# A minibinder against the small subunit of acetolactate synthase 2

The site on the small subunit of bacterial acetolactate synthase 2 posed a mixed chemical problem. An exposed strand offered backbone groups for hydrogen bonding, while the neighbouring helix set leucines among charged and polar side chains. A binder had to cover the nonpolar surface without stranding polar groups away from water. A 65-residue minibinder was varied against this site, and each mutant was compared with the best design so far, here called the incumbent. All structures and effects on binding were computed rather than measured.

Target sequence: MNNYKLIIMTDDRQVVLERILQVTRYRGFLINGINAQVNTGNQIATIELYVSSERPIELLIDQINKLIDIKGVKVDNKAENNSAQQHSA

Starting binder: SNFTIYINLKGYSSDIIYRIALVVIRIVYNGESDDDDDIEEEDLEGFSEEEIEVVKRAVRRARAN

A model of the two together, with the target as the first chain:
Amino acid sequence: MNNYKLIIMTDDRQVVLERILQVTRYRGFLINGINAQVNTGNQIATIELYVSSERPIELLIDQINKLIDIKGVKVDNKAENNSAQQHSA
Amino acid sequence: SNFTIYINLKGYSSDIIYRIALVVIRIVYNGESDDDDDIEEEDLEGFSEEEIEVVKRAVRRARAN
């Protein structure tokens, strides 16, 4: 069982958030938490989705990317030891 | 208006977290209430009293921005 944090950028639409959760559950990923921050000024939602599974995270990423209004999906590494690498880009 | 939906639930099953997240999203997007006591009973079916409190806190947090 592996834990993942996905960072998902999407249009600010209720249905998109719901579909993200539905796909996650349907594909057998356990949902541990969600943090959705919505900026109505640019109509963008940034979603941190905390999941766990024995399956490769790429399966979930692929399914989320097929959803309408998804602007981007990436896996955030939970290893805090790599903060310097994030700084250097 | 900016808002945050935050649900981080250690010890809860994924099915319960999923259902909590869905109902909080629905209430926050469709509701205009300033408090958490307007939550529909239909949305709370199958939740324990503790889980209902989680829903209320998440809605209140989102509305406080």

The starting binder paired its strand with the target's, with backbone hydrogen bonds from F3, I5 and I7 to target V38, A36 and I34, respectively. Its first helix covered the adjacent surface. There S14 hydrogen-bonded to the backbone of target I31, D15 formed a salt bridge with target R25, and Y18 lay against target L21, Q22, R25 and I31. Farther along, binder I25 met target L17, and binder Y29 hydrogen-bonded to target D12.

## The paired strand and its surroundings

The binder with F3→I was predicted to be a weaker hit than the incumbent, at this point the starting design. Isoleucine kept both the backbone bond and the packing with target V38, while binder S1 replaced N2 in bonding to the backbone of target T40. These small changes did not clearly explain the decline, and F3 stayed.

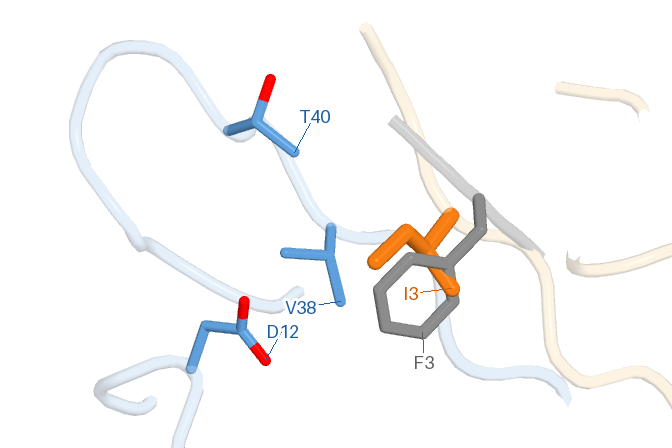
F3→I beside target D12, V38 and T40, with the old side chain gray, the new one orange and target residues blue. Dashes in these pictures mark polar contacts in a single prediction; a bond that most other predictions lack is treated as absent in the text.

Predicted binding by the Y6→T + L22→I mutant resembled that of the incumbent. On the strand, threonine hydrogen-bonded to target N35, against which tyrosine had rested. On the helix, isoleucine retained contact with target E18 and also reached L21. The new contacts brought no net advantage, and neither substitution was kept.

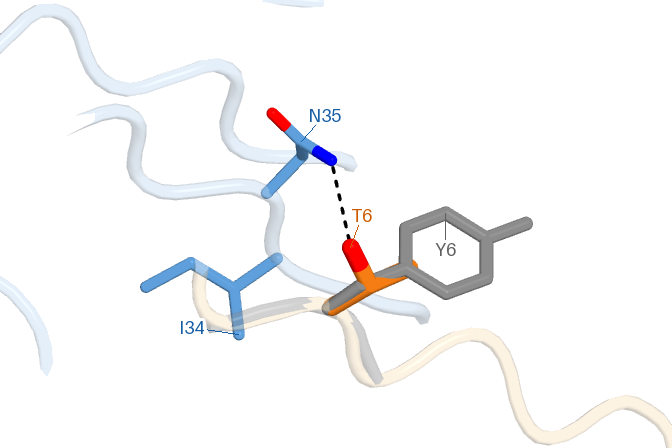
Y6→T with target I34 and N35.

Taken alone, E32→L gave a mutant that, as modelled, might well bind as tightly as the incumbent. Neither side chain at this loop position engaged the target steadily, although binder N30 lost its hydrogen bond to target Q14. E32 was retained.

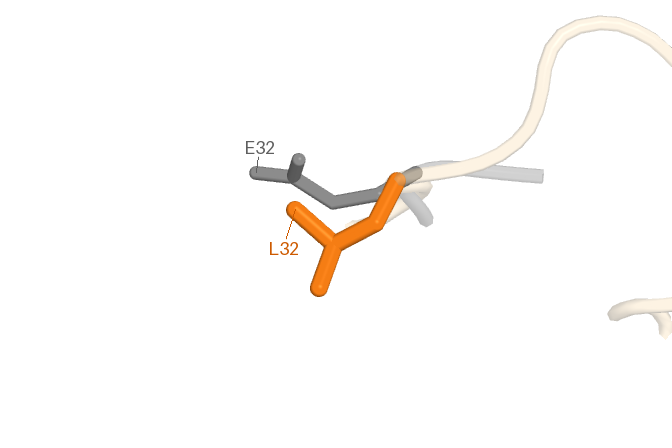
E32→L, with no target residue near enough to be drawn.

The binder with F3→L was a weaker predicted hit than the incumbent and was set aside. Like isoleucine, leucine preserved the backbone bond and side-chain contact with target V38. That both aliphatic residues fell short suggested a preference for a flat ring over hydrophobicity alone.

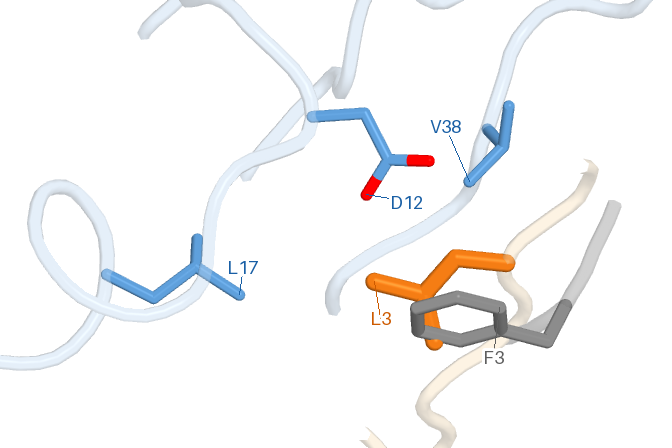
F3→L near target D12, L17 and V38, with the old binder laid onto the new pose.

Computed binding by the F3→H + V28→I mutant surpassed that of the incumbent. Histidine, also a flat ring, maintained phenylalanine's interactions with target V38. On the helix, V28 had made no lasting contact, whereas the larger isoleucine grazed target V38 and T40. Binder Y29 also gained contact with target V38, while binder N2 lost its bond to the target T40 backbone. Closer packing around target V38 was a plausible cause, although neither substitution was tested alone. Both passed into the new incumbent.

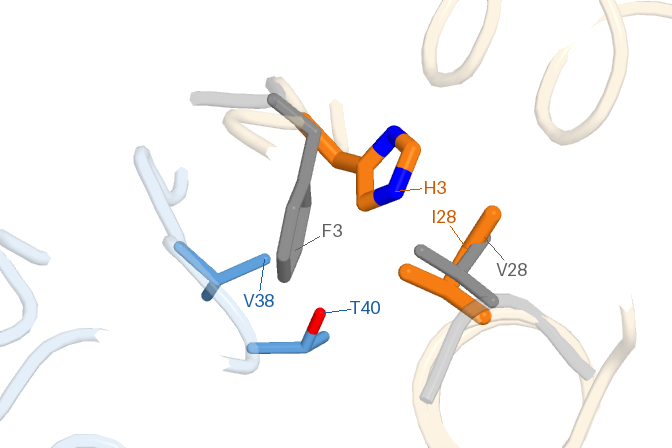
F3→H + V28→I near target V38 and T40, with the old binder laid onto the new pose.

On its own, I7→V yielded a mutant expected to bind about as tightly as the incumbent. Valine, shorter by a carbon but equally suited to a strand, kept the backbone bond and packing with target I34. The extra carbon appeared dispensable, but I7 remained.

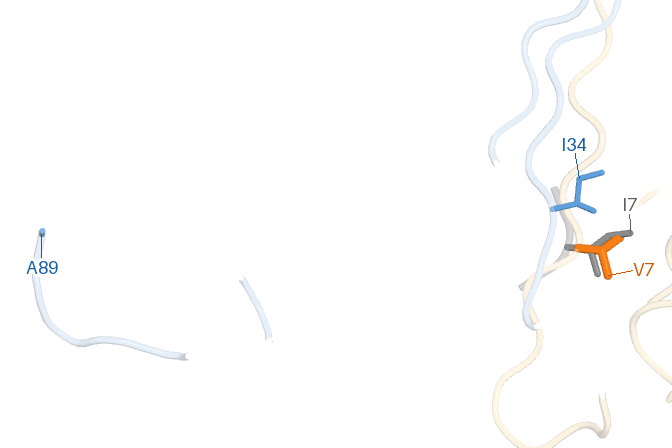
I7→V with target I34 and A89.

The binder with H3→F + N8→R was predicted to be a hit comparable to the incumbent. The restored phenylalanine touched target T40 as well as V38; binder N2 regained its bond to the target T40 backbone, and binder Y29 lost target V38. In the loop, arginine lay against target G33 and Y50, where asparagine had only brushed N32 and G33. The substitutions could have been individually neutral or mutually offsetting, and neither was adopted.

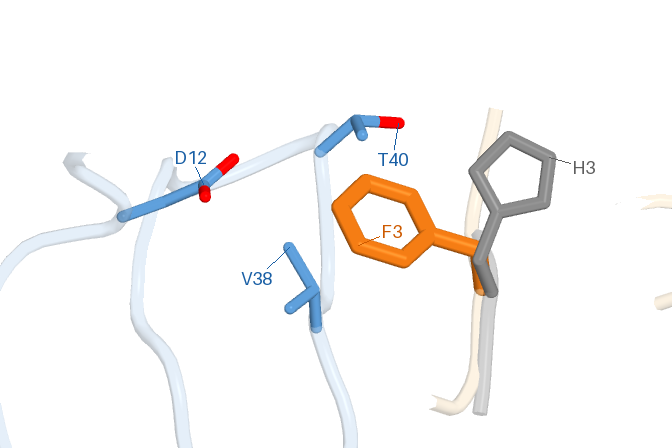
H3→F beside target D12, V38 and T40.

## The helix face and the preceding loop

Modelled binding by the I17→L + R61→H mutant trailed far behind that of the incumbent. Leucine still met target I31 and N32, but binder I7 no longer packed against target I34. Position 61, on the second helix, made no steady contact in either form. Altered branching at position 17 may have disturbed the nearby strand, though an effect of H61 on the fold could not be excluded. The pair was discarded.

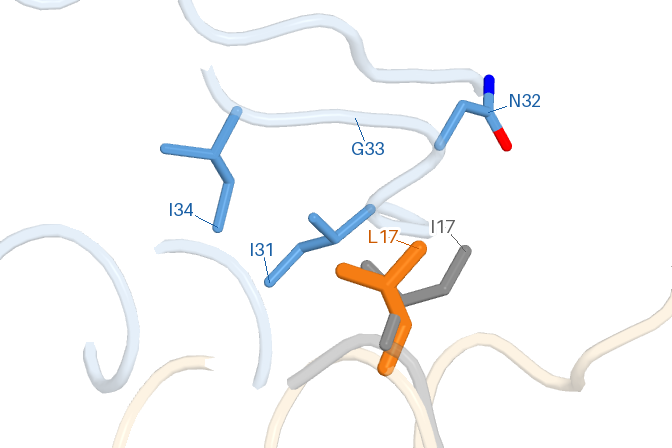
I17→L among target I31, N32, G33 and I34.

Taken together, L22→E + R26→E gave a mutant predicted to bind far less tightly than the incumbent. Position 22 lost its contact with target E18, while position 26 still only grazed target Q14. Binder Y18 left target Q22 and hydrogen-bonded to the backbones of target R25 and F29. Repulsion between the added carboxylates and target E18, compounded by lost packing, was a reasonable inference, but the two effects were not separated. Neither glutamate was kept.

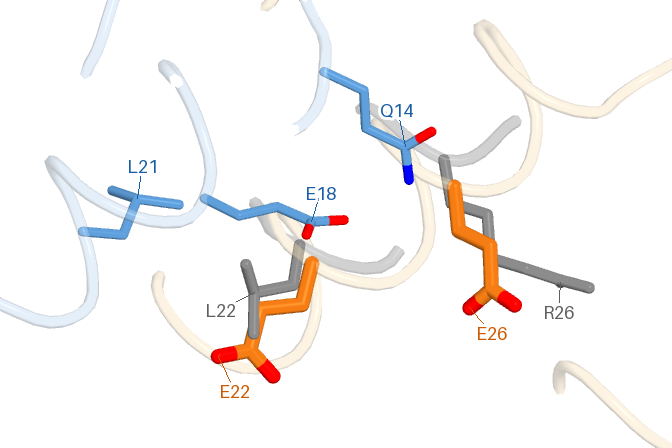
L22→E + R26→E with target Q14, E18 and L21.

The binder with N8→F was a stronger predicted hit than the incumbent. Asparagine had scarcely reached target N32 and G33, whereas phenylalanine spread across target G33, I34, N35 and Y50. Glycine leaves the strand surface open, and the ring probably covered that space beside the target tyrosine. Although binder I17 lost contact with target I31, this single substitution sufficed for the gain, and F8 joined H3 and I28 in the incumbent.

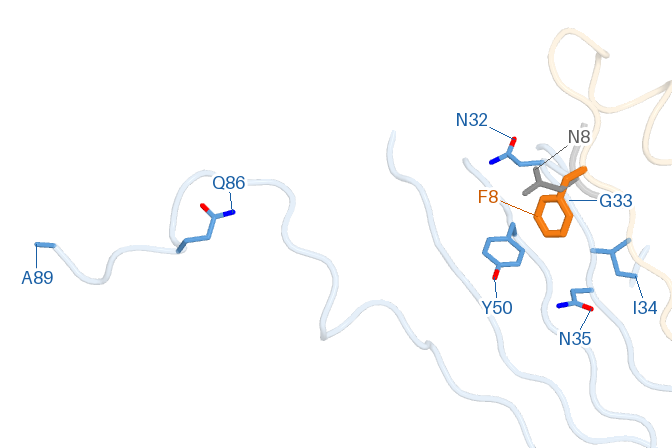
N8→F with target N32, G33, I34, N35, Y50, Q86 and A89.

Computed binding by the K10→P + L22→I mutant resembled that of the incumbent. Loop position 10 had no steady partner as either lysine or proline, and isoleucine again added target L21 to the contact with E18. The loop apparently tolerated the more rigid residue, but the incumbent was unchanged.

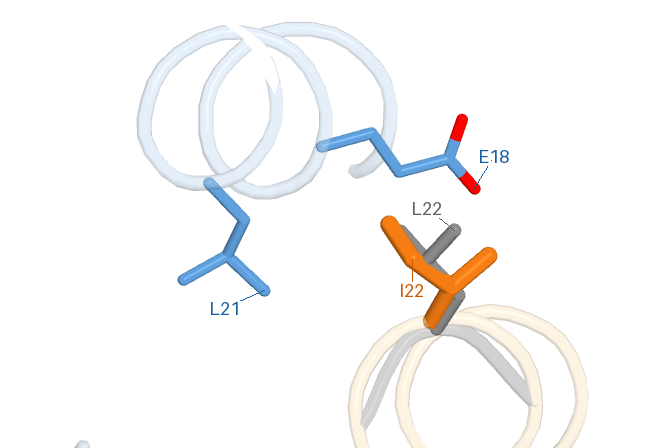
L22→I beside target E18 and L21.

## Along the strand and at the helix ends

Taken alone, the Y6→N mutant might well bind as tightly as the incumbent, according to the prediction. Tyrosine had rested on target N35, while asparagine made only glancing contact with target I34 and N35. The ring thus seemed to contribute little, although Y6 was left in place.

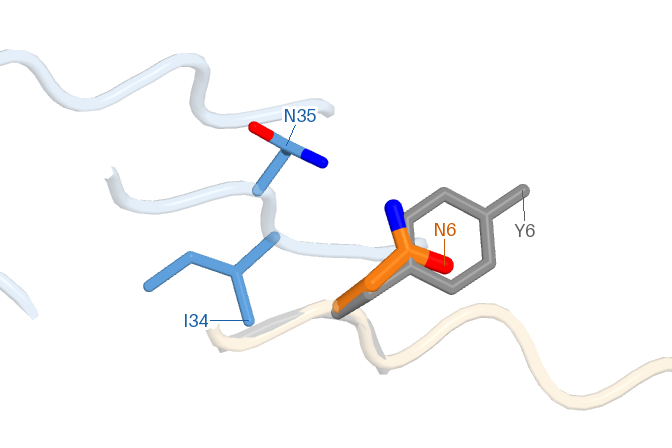
Y6→N with target I34 and N35.

The binder with Y6→N + D15→E was a comparable hit to the incumbent in the calculations. Asparagine again skimmed target I34 and N35, and the longer glutamate preserved the salt bridge to target R25. Binder T4 lost its hydrogen bond and packing with target Q37, and binder I5 its packing with target V38, at no evident net cost. The pair was not carried forward.

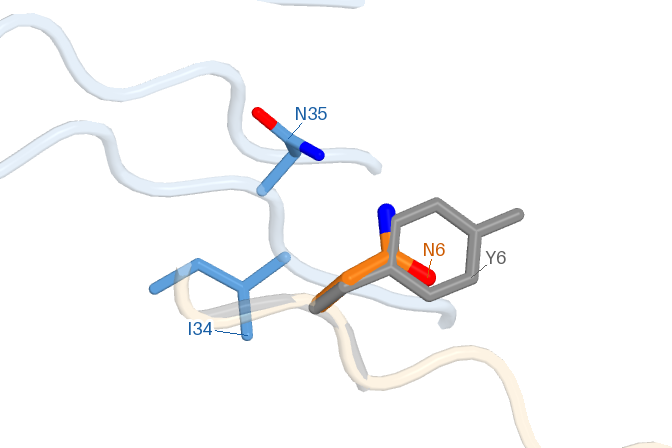
Y6→N, from the Y6→N + D15→E mutant, beside target I34 and N35.

Predicted binding by the Y29→E mutant fell far below that of the incumbent. Tyrosine had hydrogen-bonded to target D12 and nestled among target D12, R13, Q14, L17, V38 and T40; glutamate reached only Q14. The pose shifted and the strand pairing slid by two residues, so that binder H3 bonded to target T40 instead of V38, and binder I5 to target V38 instead of A36. Losing the ring and placing an acid near target D12 probably both contributed. Y29 was retained.

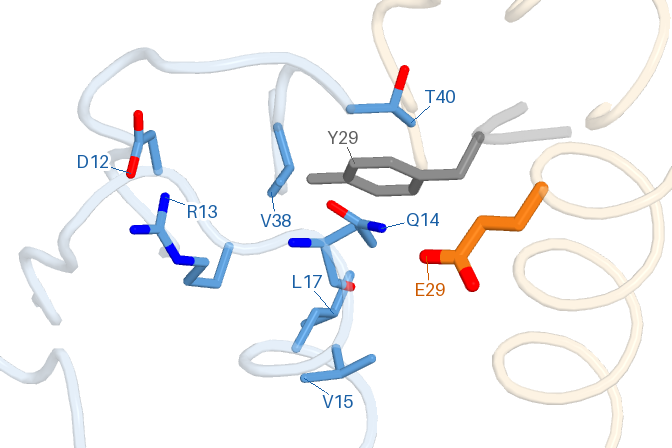
Y29→E among target D12, R13, Q14, V15, L17, V38 and T40.

In combination, Y6→N + V23→A gave a mutant expected to bind roughly as tightly as the incumbent. Position 6 again exchanged its packing on target N35 for light contact with I34 and N35, and helix position 23 had no steady partner before or after. Binder I5 lost its side-chain contact with target V38. Neither substitution was taken up.

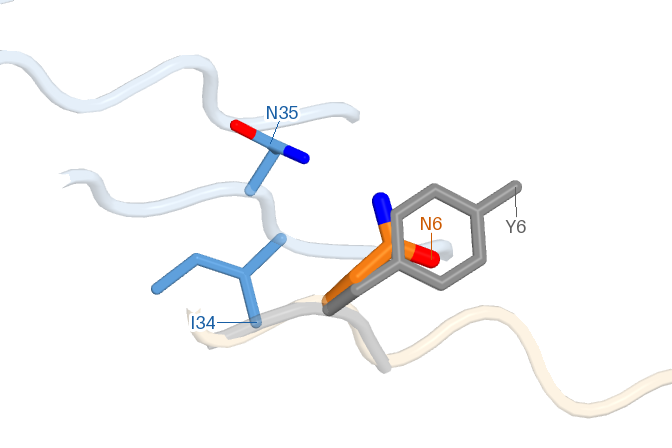
Y6→N, from the Y6→N + V23→A mutant, beside target I34 and N35.

The binder with D15→E + L22→I was modelled as a hit on a par with the incumbent. Glutamate maintained the salt bridge with target R25, and isoleucine touched target L21 as well as E18, while binder N30 lost its bond to target Q14. Both substitutions conserved side-chain character, which may explain the tolerance. The incumbent stood.

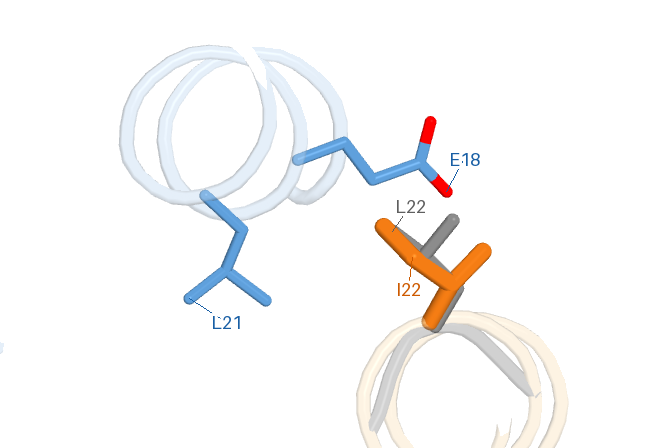
L22→I with target E18 and L21.

Computed binding by the I7→Q + Y29→L mutant trailed that of the incumbent by a wide margin. No reliable bound arrangement emerged, so new contacts could not be assigned. The pair removed both the nonpolar side chain against target I34 and the tyrosine bonded to target D12. Either loss could have been responsible, and both substitutions were dropped.

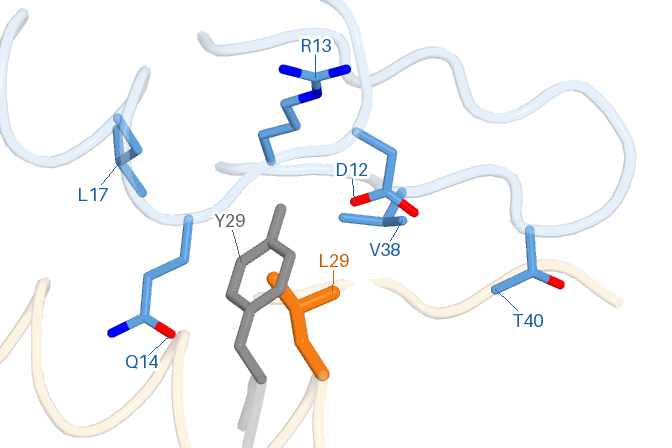
Y29→L with target D12, R13, Q14, L17, V38 and T40.

Taken alone, A58→V produced a mutant that, as modelled, might well bind as tightly as the incumbent. This position on the second helix made no sustained contact with the target as either residue, although binder I5 lost its packing against target V38. A58 was kept.

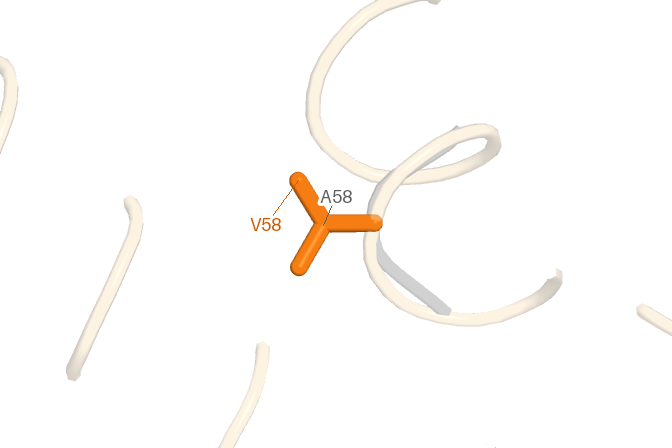
A58→V, with no target residue close enough to be shown.

The binder with I5→F was predicted to be a far weaker hit than the incumbent. Isoleucine had bonded to the backbone of target A36 and leaned on V38; phenylalanine instead bonded to target V38 and leaned on T40. Its neighbours followed, with binder H3 moving to target T40, T4 to target N39 and Y6 to target Q37. The ring was probably too bulky for the original strand alignment, and I5 stayed.

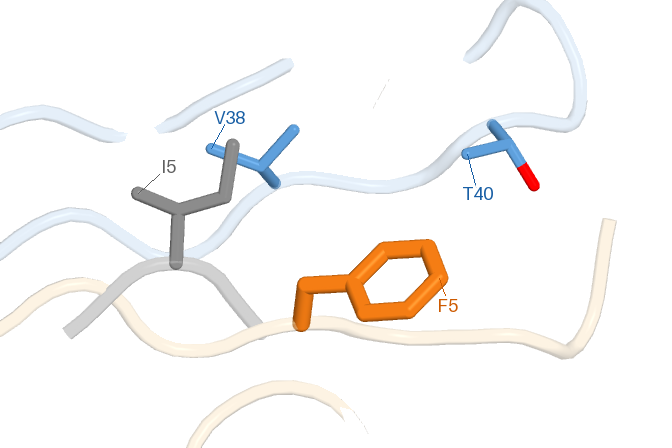
I5→F near target V38 and T40, with the old binder laid onto the new pose.

## The interface as a whole

The best design carried F3→H + N8→F + V28→I. Its predicted binding was far better than that of the starting design, and its interface was modelled with confidence.

Final binder: SNHTIYIFLKGYSSDIIYRIALVVIRIIYNGESDDDDDIEEEDLEGFSEEEIEVVKRAVRRARAN

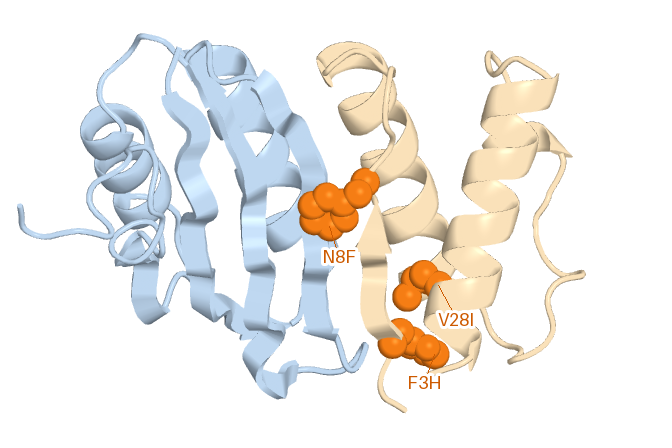
The final complex, with the target pale blue, the binder pale orange and side chains that differ from the start as orange spheres.

The predictions favored a strand paired through binder positions 3, 5 and 7 with target V38, A36 and I34. Position 3 suited histidine or phenylalanine, position 5 isoleucine, and position 7 isoleucine or valine, while position 6 was permissive. Aromatic residues appeared to secure both ends of the pairing: phenylalanine at position 8 over target G33 and Y50, and tyrosine at position 29 among target D12, L17 and V38, possibly helped by isoleucine at 28. Elsewhere on the helix, the better designs had isoleucine at 17, either acid at 15 facing target R25, and leucine or isoleucine at 22. Binder S14, Y18 and I25 also contacted the target but were never varied.

The predictions disfavored isoleucine or leucine at position 3, a bulky ring at 5 and glutamate at 29, the last two of which shifted the strand pairing. They also argued against I17→L + R61→H, I7→Q + Y29→L, and glutamates at 22 and 26 on the face toward target E18, although each of these was judged only as a pair.